# Side-chain chemistry at a nanobody interface with FliT

A helical surface that mixes aliphatic and charged side chains poses a double problem: a binder must cover the hydrophobic groups while leaving their polar neighbours either solvated or paired. The flagellar protein FliT from Alphaproteobacteria presents such a surface, here to a nanobody. All structures are computed, and every statement about binding rests on a prediction for the interface, not on a measurement.

Target sequence, possibly one domain of the protein: MSKEFKLKLEELENLSIRISDNISLGNYNDILQLDLLRQNIIKSINPEHAINFKNDLTKIYEKNLNHVNAINENLSNLKKESRHSLECFAAYKKK

Starting nanobody: EVQLVESGGGVVQPGGSLRLSCVASRINVSFLAMAWYRQTPGNQRDWLATIRSNGRLNYADSVKGRFTVSRDNAKNTVYLQMNSLRPEDTALYYCRDLILDYWGQGTLVTVSS

Predicted starting complex, target first:
């Protein structure tokens, strides 16, 4: 395994941990930057190296898919909560 | 897009110390794997040190014990503290983002008696 490829896999794992932490804490501004970095590392992986580490890449892909789904769900929930809060406030002021 | 700007280079006597800075913009520096390189005329850029996103540090044997990398998240800056400088440390020093592959423009360090 090349040193460059090992670095990329380790940084993907570090980013996955940081994304999970930021989702749990609700730090959504940082999640977008972390996701951009994750995507760029994935794009930079040489397919020839990928054949030798299929299982490692499959695990990273599954974690990545879970992160994307969790991010999308949290953003959807935030939009619903913000809309609901504005609607409640507007109804209250009409009284 | 990420921009990296090095500073802190200058002229120093052998045995002296110098602190280089690399300021990142438009991204949190603690999310990056950052590295320092140096280049002398006619040669390729030599890797010196890396700081990983989780804070793990690695150094080239030629600078181990004399150079230290650190990060200040409040200033969005990575530092290279260079101690016990030698004439052979004279070079143009670069910081590099290993994830997005951006380079700074470099800062010149001259070690001369």
């Amino acid at each position: 395994m090349s040193k460059e490829f090992k670095l990329k896999l380790e940084e993907l794992e570090n980013l996955s941990i940081r994304i999970s932490d930021n989702i749990s804490l609700g730090n959504y501004n940082d999640i977008l930057q972390l996701d951009l970095l994750r995507q760029n590392i994935i794009k930079s992986i040489n397919p020839e190296h990928a054949i030798n580490f299929k299982n490692d890449l499959t695990k990273i892909y599954e974690k990545n898919l879970n992160h994307v789904n969790a991010i999308n769900e949290n953003l959807s929930n935030l939009k619903k909560e913000s809309r609901h809060s504005l609607e409640c406030f507007a109804a209250y002021k009409k009284k | 897009e990420v921009q990296l700007v090095e500073s802190g280079g200058g002229v120093v006597q052998p045995g002296g110390s110098l602190r280089l800075s690399c300021v990142a913009s438009r991204i949190n520096v603690s999310f990056l794997a950052m590295a320092w390189y140096r280049q002398t005329p006619g040669n390729q850029r030599d890797w010196l040190a890396t700081i990983r996103s989780n804070g793990r540090l690695n150094y080239a044997d030629s600078v181990k014990g004399r150079f230290t990398v650190s990060r200040d998240n409040a200033k969005n800056t990575v530092y290279l503290q260079m101690n016990s400088l030698r004439p052979e440390d004279t070079a143009l020093y670069y910081c590099r983002d290993l994830i997005l592959d951006y380079w700074g423009q470099g800062t010149l360090v001259t070690v001369s008696s």

Residues are numbered sequentially along each chain, not by an antibody scheme. In the starting model, binder I27, F31 and L32 in CDR1 and I99 and L100 in CDR3 gather around target L37, while CDR2 faces target L7, E10, E11 and N14. Each design is built on and compared with the baseline, the best design so far.

## I27N and R52K

This pair is predicted to impair binding. In the baseline, binder I27 rests against target L37, while binder R52 covers target L7 and forms a salt bridge with E10. The variant cannot be placed reliably, and either substitution could be responsible.

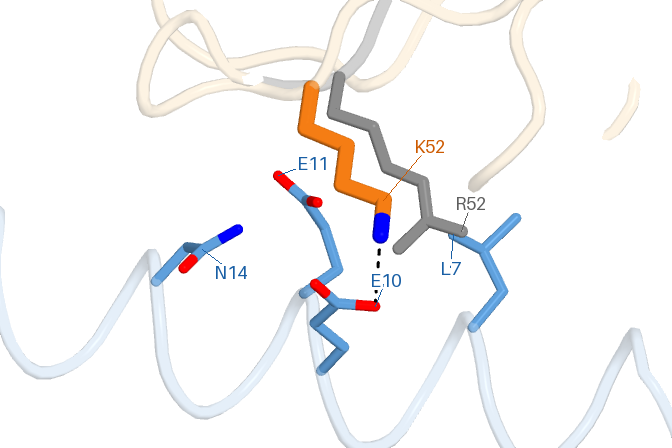
R52K near target L7, E10, E11 and N14, with the old side chain gray, the new one orange and target residues blue. Throughout, dashed lines are the polar contacts of just the one model drawn; the text follows the consensus of the predictions, so the two can differ.

## N54I and R56T

Predicted binding is reduced by these CDR2 mutations. Binder N54 originally lies against target N14, and binder R56 only grazes target E10. Both become β-branched residues, which may suit this polar edge poorly, but no dependable model shows their contacts.

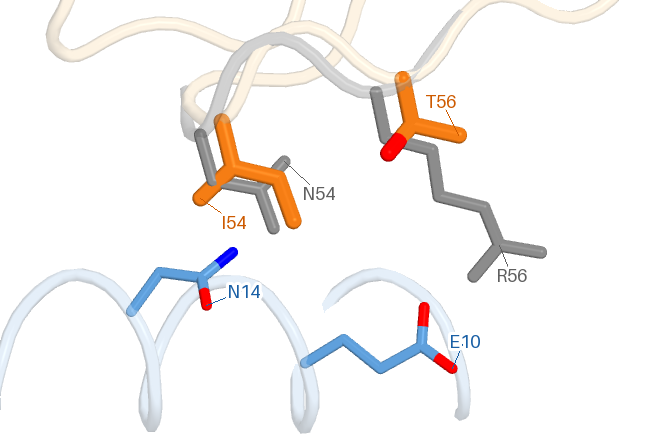
N54I and R56T beside target E10 and N14.

## F31N and N54L

The design carrying F31N and N54L is expected to be a weaker binder. Binder F31 normally sits among target R18, D30, Q33, L34 and L37, a surface that a small amide probably cannot cover. The new arrangement is uncertain, and replacing binder N54 beside target N14 may also contribute.

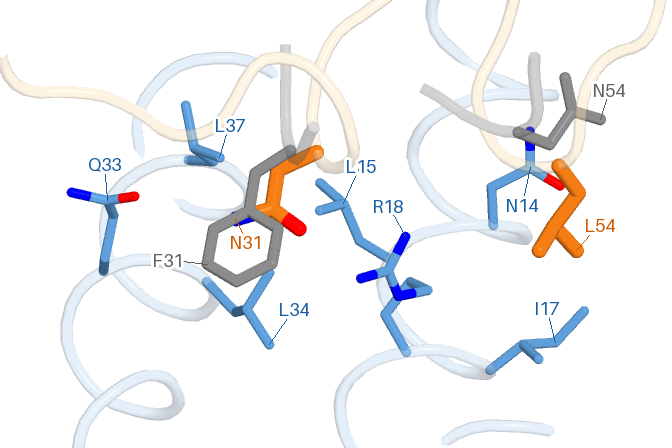
F31N and N54L with target residues including N14, R18, Q33, L34 and L37.

## L32I

With L32I alone, the nanobody is predicted to bind more weakly. Its leucine contacts target L37, whereas the isoleucine variant has no well-defined placement. Hydrophobicity is conserved, so the cost plausibly comes from side-chain shape in these surroundings.

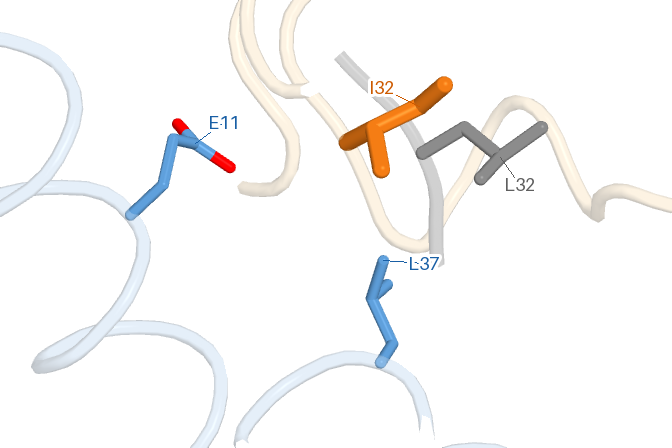
L32I near target E11 and L37.

## L100K

L100K is predicted to impair binding. Binder L100 in CDR3 leans on target L37 and N40. A charged amine may be poorly accommodated beside the target leucine, although the modelled complex is too uncertain to confirm this.

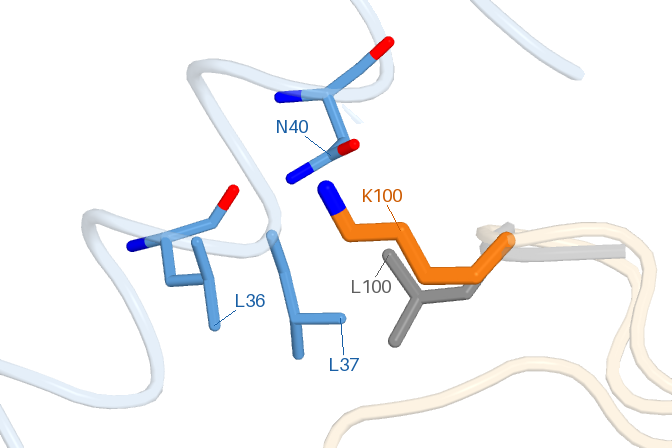
L100K, overlaid on the baseline pose, with target L36, L37 and N40.

## N58D

Predicted binding is essentially unchanged by N58D. Neither asparagine nor aspartate at this CDR2 position holds a persistent target contact, so the added charge apparently has no partner here. The mutation is not kept.

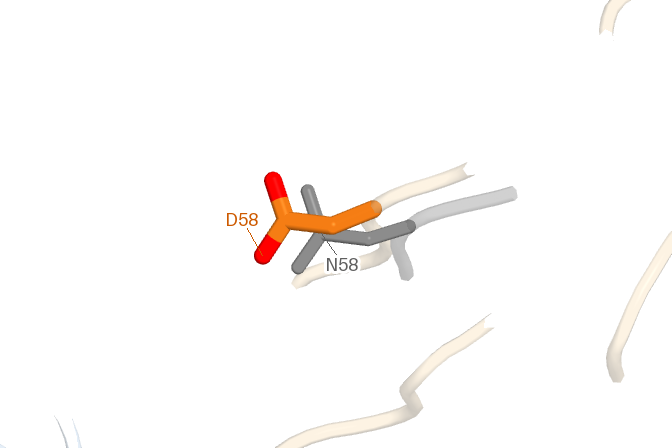
N58D, with no target residue near enough to be drawn.

## S30Q and R52A

This design is expected to bind about as well as the baseline and is not adopted. Binder Q30 keeps the backbone hydrogen bond to target R18 but lacks the serine's additional one. Binder A52 gives up target L7 and the E10 salt bridge, merely brushing E11. New backbone hydrogen bonds from binder S53 to target E11 and R18 may offset these losses.

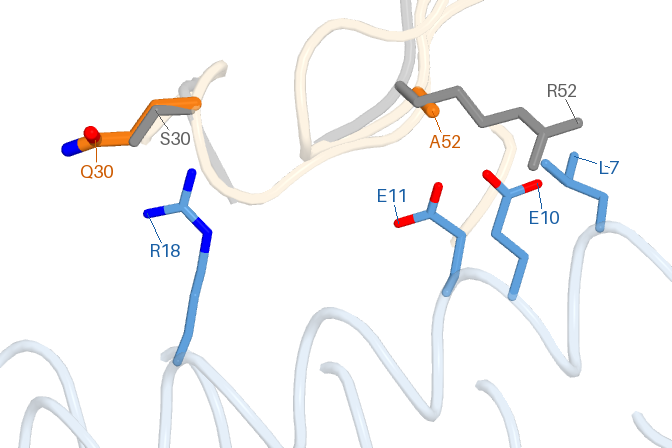
R52A and S30Q with target L7, E10, E11 and R18.

## L100G

The L100G variant is predicted to bind worse. Glycine removes the side chain that meets target L37 and N40, and no reliable complex emerges. Together with the lysine result, this suggests that the leucine's nonpolar bulk is useful.

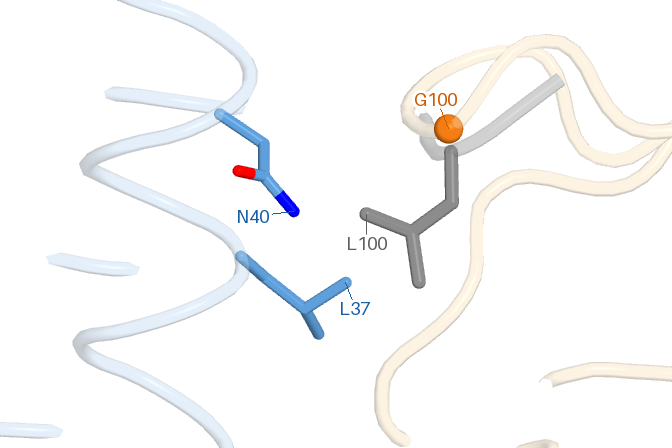
L100G beside target L37 and N40.

## L32I, L98P and I99P

Together these mutations are predicted to improve binding, and the design becomes the baseline. Binder residue 32 shifts from target L37 to I41. In CDR3, P98 keeps the contact with target L7, while P99 leaves target L37, retains I41 and adds L7 and E11.

Elsewhere, binder A33 gains a backbone hydrogen bond to target E11, binder R96 pairs with target E4, and binder L100 trades target L37 for I41. Binder N28 loses its hydrogen bond to target Q33, and binder S30 keeps only its backbone bond to target R18. The prolines may restrain CDR3 in a shape that reseats the interface. L32I alone is unfavorable, so the gain appears to need at least one of them.

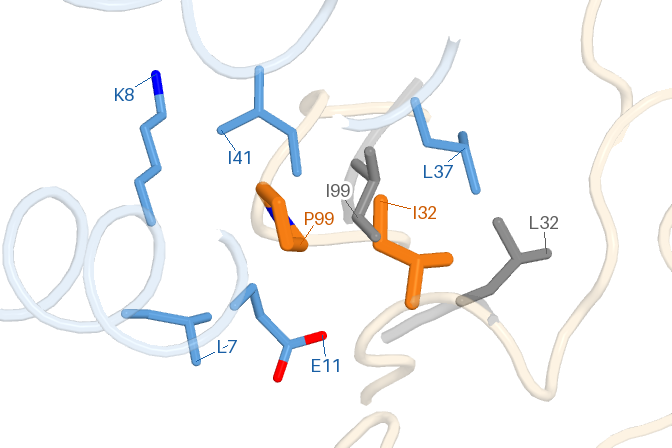
I99P and L32I among target L7, K8, E11, L37 and I41.

## I32L and A33S

Predicted binding is sharply reduced by this CDR1 pair. In the baseline, binder I32 touches target I41, and binder A33 fits against target E11, with a backbone hydrogen bond to it. Leucine may no longer fit, or the serine hydroxyl may crowd the glutamate; the variant yields no trustworthy geometry to distinguish these possibilities.

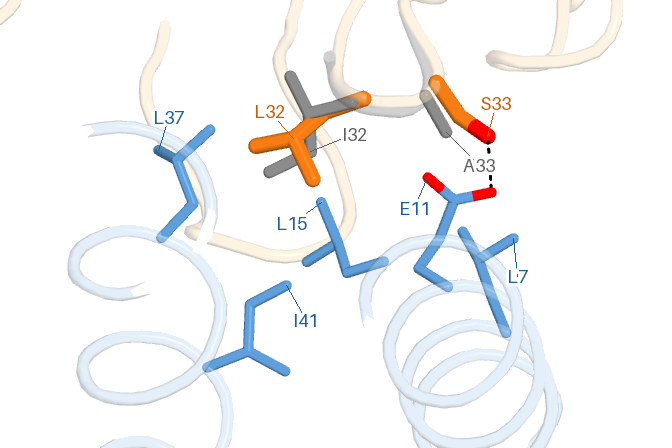
I32L and A33S with target L7, E11, L15, L37 and I41.

## F31L and P99L

This combination is expected to be a much weaker binder. It removes both the aromatic ring lying between target R18 and L37 and the proline that meets target L7, E11 and I41. Neither leucine can be located with confidence, and their effects are not separated here.

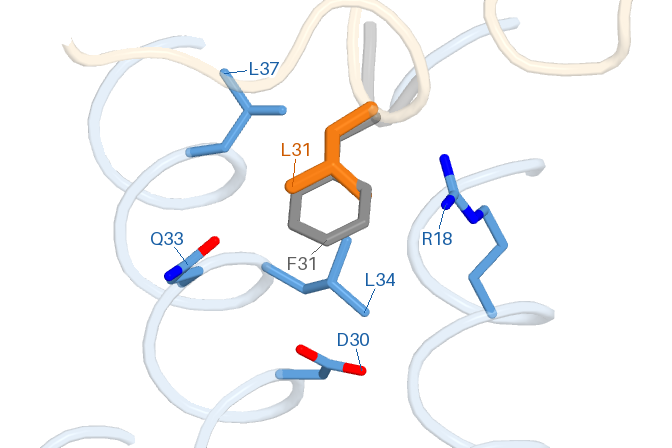
F31L amid target R18, D30, Q33, L34 and L37.

## F31L

On its own, F31L is predicted to impair binding severely, so the ring's loss is costly even with binder P99 intact. The variant's orientation is unresolved. Leucine remains hydrophobic, which suggests that target R18, D30, Q33, L34 and L37 call for a broad, flat face.

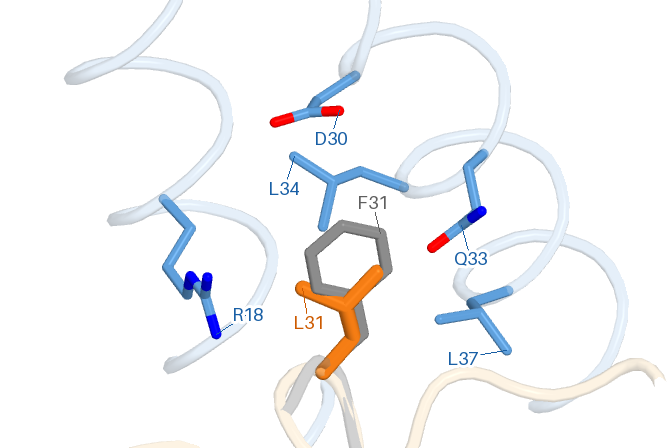
F31L alone, with target R18, D30, Q33, L34 and L37.

## F31W

The F31W design is predicted to bind more tightly and is carried forward. Tryptophan meets the same target residues as phenylalanine, and its larger ring probably covers them more fully, consistent with the poorer predictions for designs with leucine or asparagine. Binder I32 also gains target L37, while binder I27 and P99 release target L37 and L7, respectively.

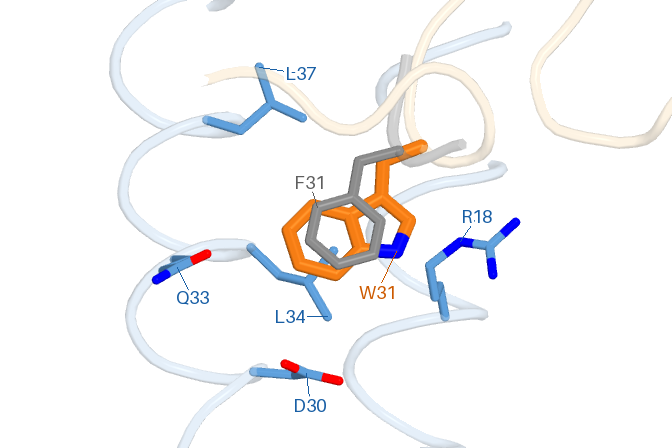
F31W among target R18, D30, Q33, L34 and L37.

## A33P, N54I and L100I

This triple mutant is predicted to bind far worse. The baseline has binder A33 against target L7 and E11, binder N54 against target N14, and binder L100 against target L37, N40 and I41. Proline lacks an amide hydrogen and could disrupt the backbone bond to target E11, but the complex is poorly defined and no single mutation can be blamed.

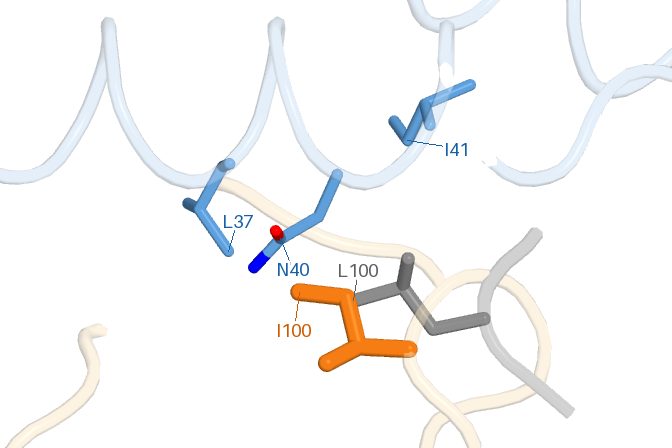
L100I beside target L37, N40 and I41.

## I32D

I32D greatly reduces predicted binding. Binder I32 bridges the nonpolar side chains of target L37 and I41. No credible placement is found for the variant, plausibly because a carboxylate here would shed water without gaining a countercharge, with target E11 also nearby.

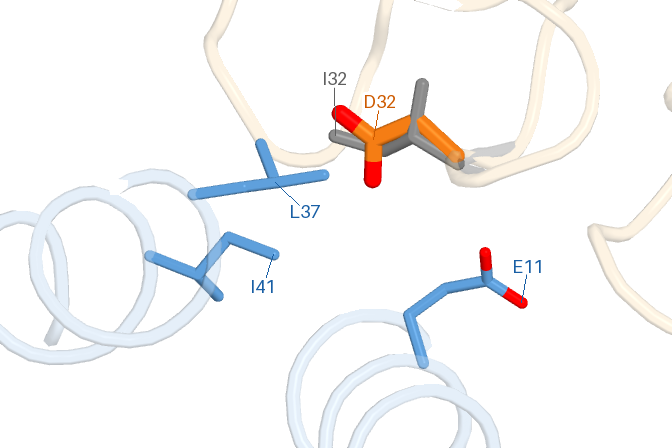
I32D, superimposed on the baseline pose, with target E11, L37 and I41.

## R52T and N58D

Predicted binding is improved, and both mutations enter the baseline. Binder T52 only skims target L7, E10 and E11, giving up the arginine's packing and salt bridge. Binder R56 now pairs with target E10, and binder D58 forms a salt bridge with target K3, where asparagine had no steady partner. Since N58D alone is neutral in the starting design, the shorter residue 52 may enable these pairings, although the intervening mutations could also matter.

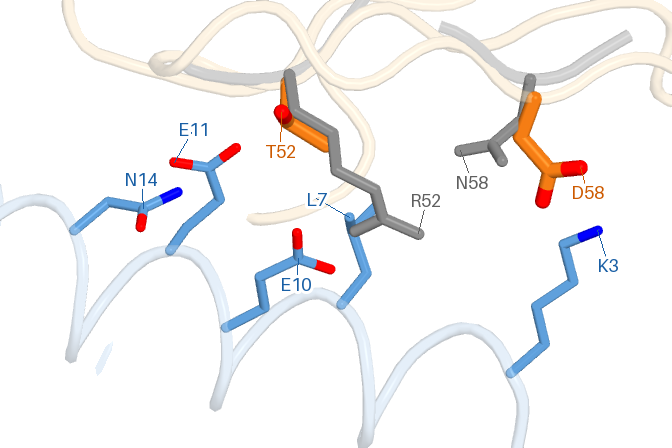
R52T and N58D with target K3, L7, E10, E11 and N14.

## S53D

With S53D, the nanobody is expected to be a far weaker binder. Its CDR2 serine hydrogen-bonds to target E11 and N14 and makes backbone bonds to E11 and R18. Of these partners, aspartate keeps only N14, and it brings negative charge close to target E10.

CDR1 contacts change too: binder I32 leaves target L37 and I41 for E11, and binder A33 loses target L7. New contacts from binder R26 to target Q33 and binder I27 to target L37 apparently cannot compensate for these losses and the likely repulsion.

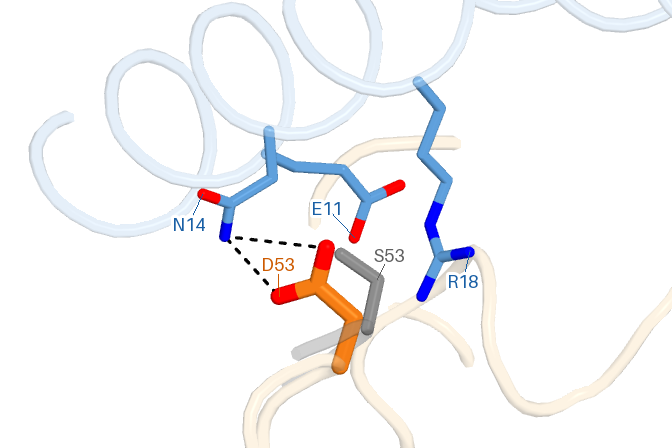
S53D near target E11, N14 and R18.

## P98Q

P98Q leaves predicted binding about the same and is not retained. Glutamine preserves the contact with target L7 and adds a hydrogen bond to target E4, while binder N54 gains one to target N14. The extra bonds bring no evident benefit, so contacts alone do not explain the result.

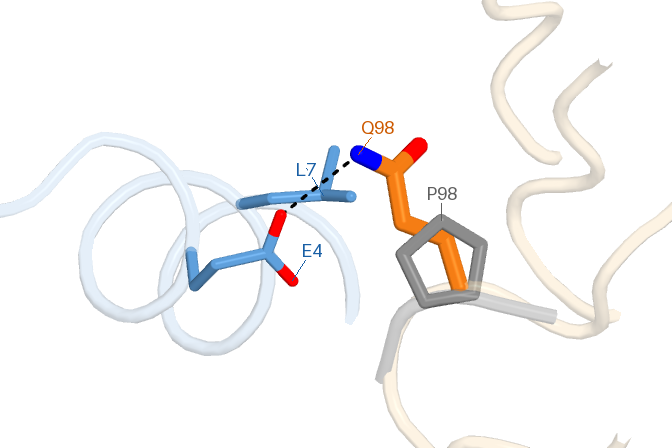
P98Q beside target E4 and L7.

## I32Q

The I32Q variant is predicted to bind more weakly. Glutamine still reaches target L37 but loses I41, and binder S53 loses its backbone bond to target R18. The penalty is milder than with aspartate, as expected if this nonpolar patch tolerates a neutral amide better than a charge.

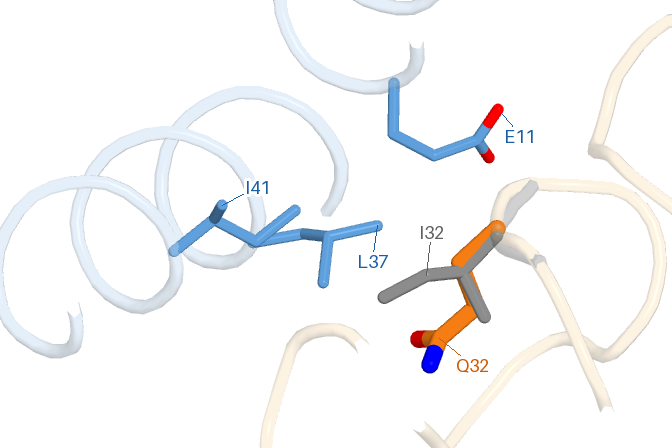
I32Q with target E11, L37 and I41.

## F31W, L32I, R52T, N58D, L98P and I99P combined

The best design carries these six mutations. It is predicted to bind far better than the starting nanobody, with moderate confidence in the modelled interface.

Final sequence: EVQLVESGGGVVQPGGSLRLSCVASRINVSWIAMAWYRQTPGNQRDWLATITSNGRLDYADSVKGRFTVSRDNAKNTVYLQMNSLRPEDTALYYCRDPPLDYWGQGTLVTVSS

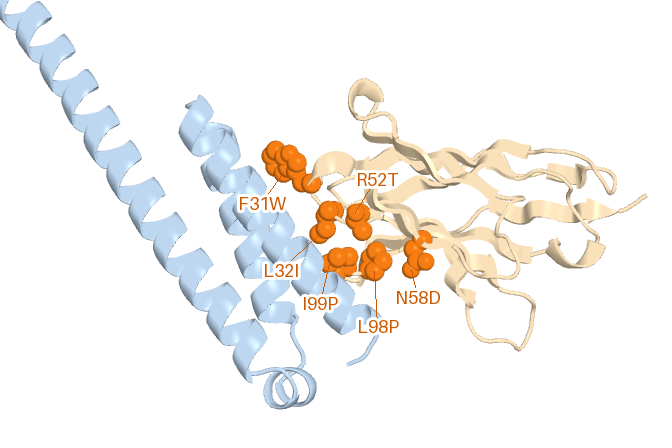
The final complex, with the target pale blue, the binder pale orange and side chains that differ from the start as orange spheres.

## What FliT asks of a binder

The predictions favor a hydrophobic centre: a large aromatic at binder position 31, with tryptophan the best tested, and aliphatic I32 and L100 over target L37 and I41. Isoleucine at 32 is favored in combination with binder P98 and P99, although position 98 also accepts glutamine.

Around this centre, they favor small binder residues A33 and S53 for hydrogen bonding to target E11, with binder S30 bonding to target R18 and binder N54 beside target N14. Complementary charges line the rim: binder R96 with target E4 and, alongside threonine at 52, binder R56 with target E10 and binder D58 with target K3.

The predictions disfavor leucine at binder position 31, polar or acidic residues at 32, aspartate at 53, and lysine or glycine at 100. Replacing binder A33 or N54 also looks risky, though that evidence comes only from combined mutations.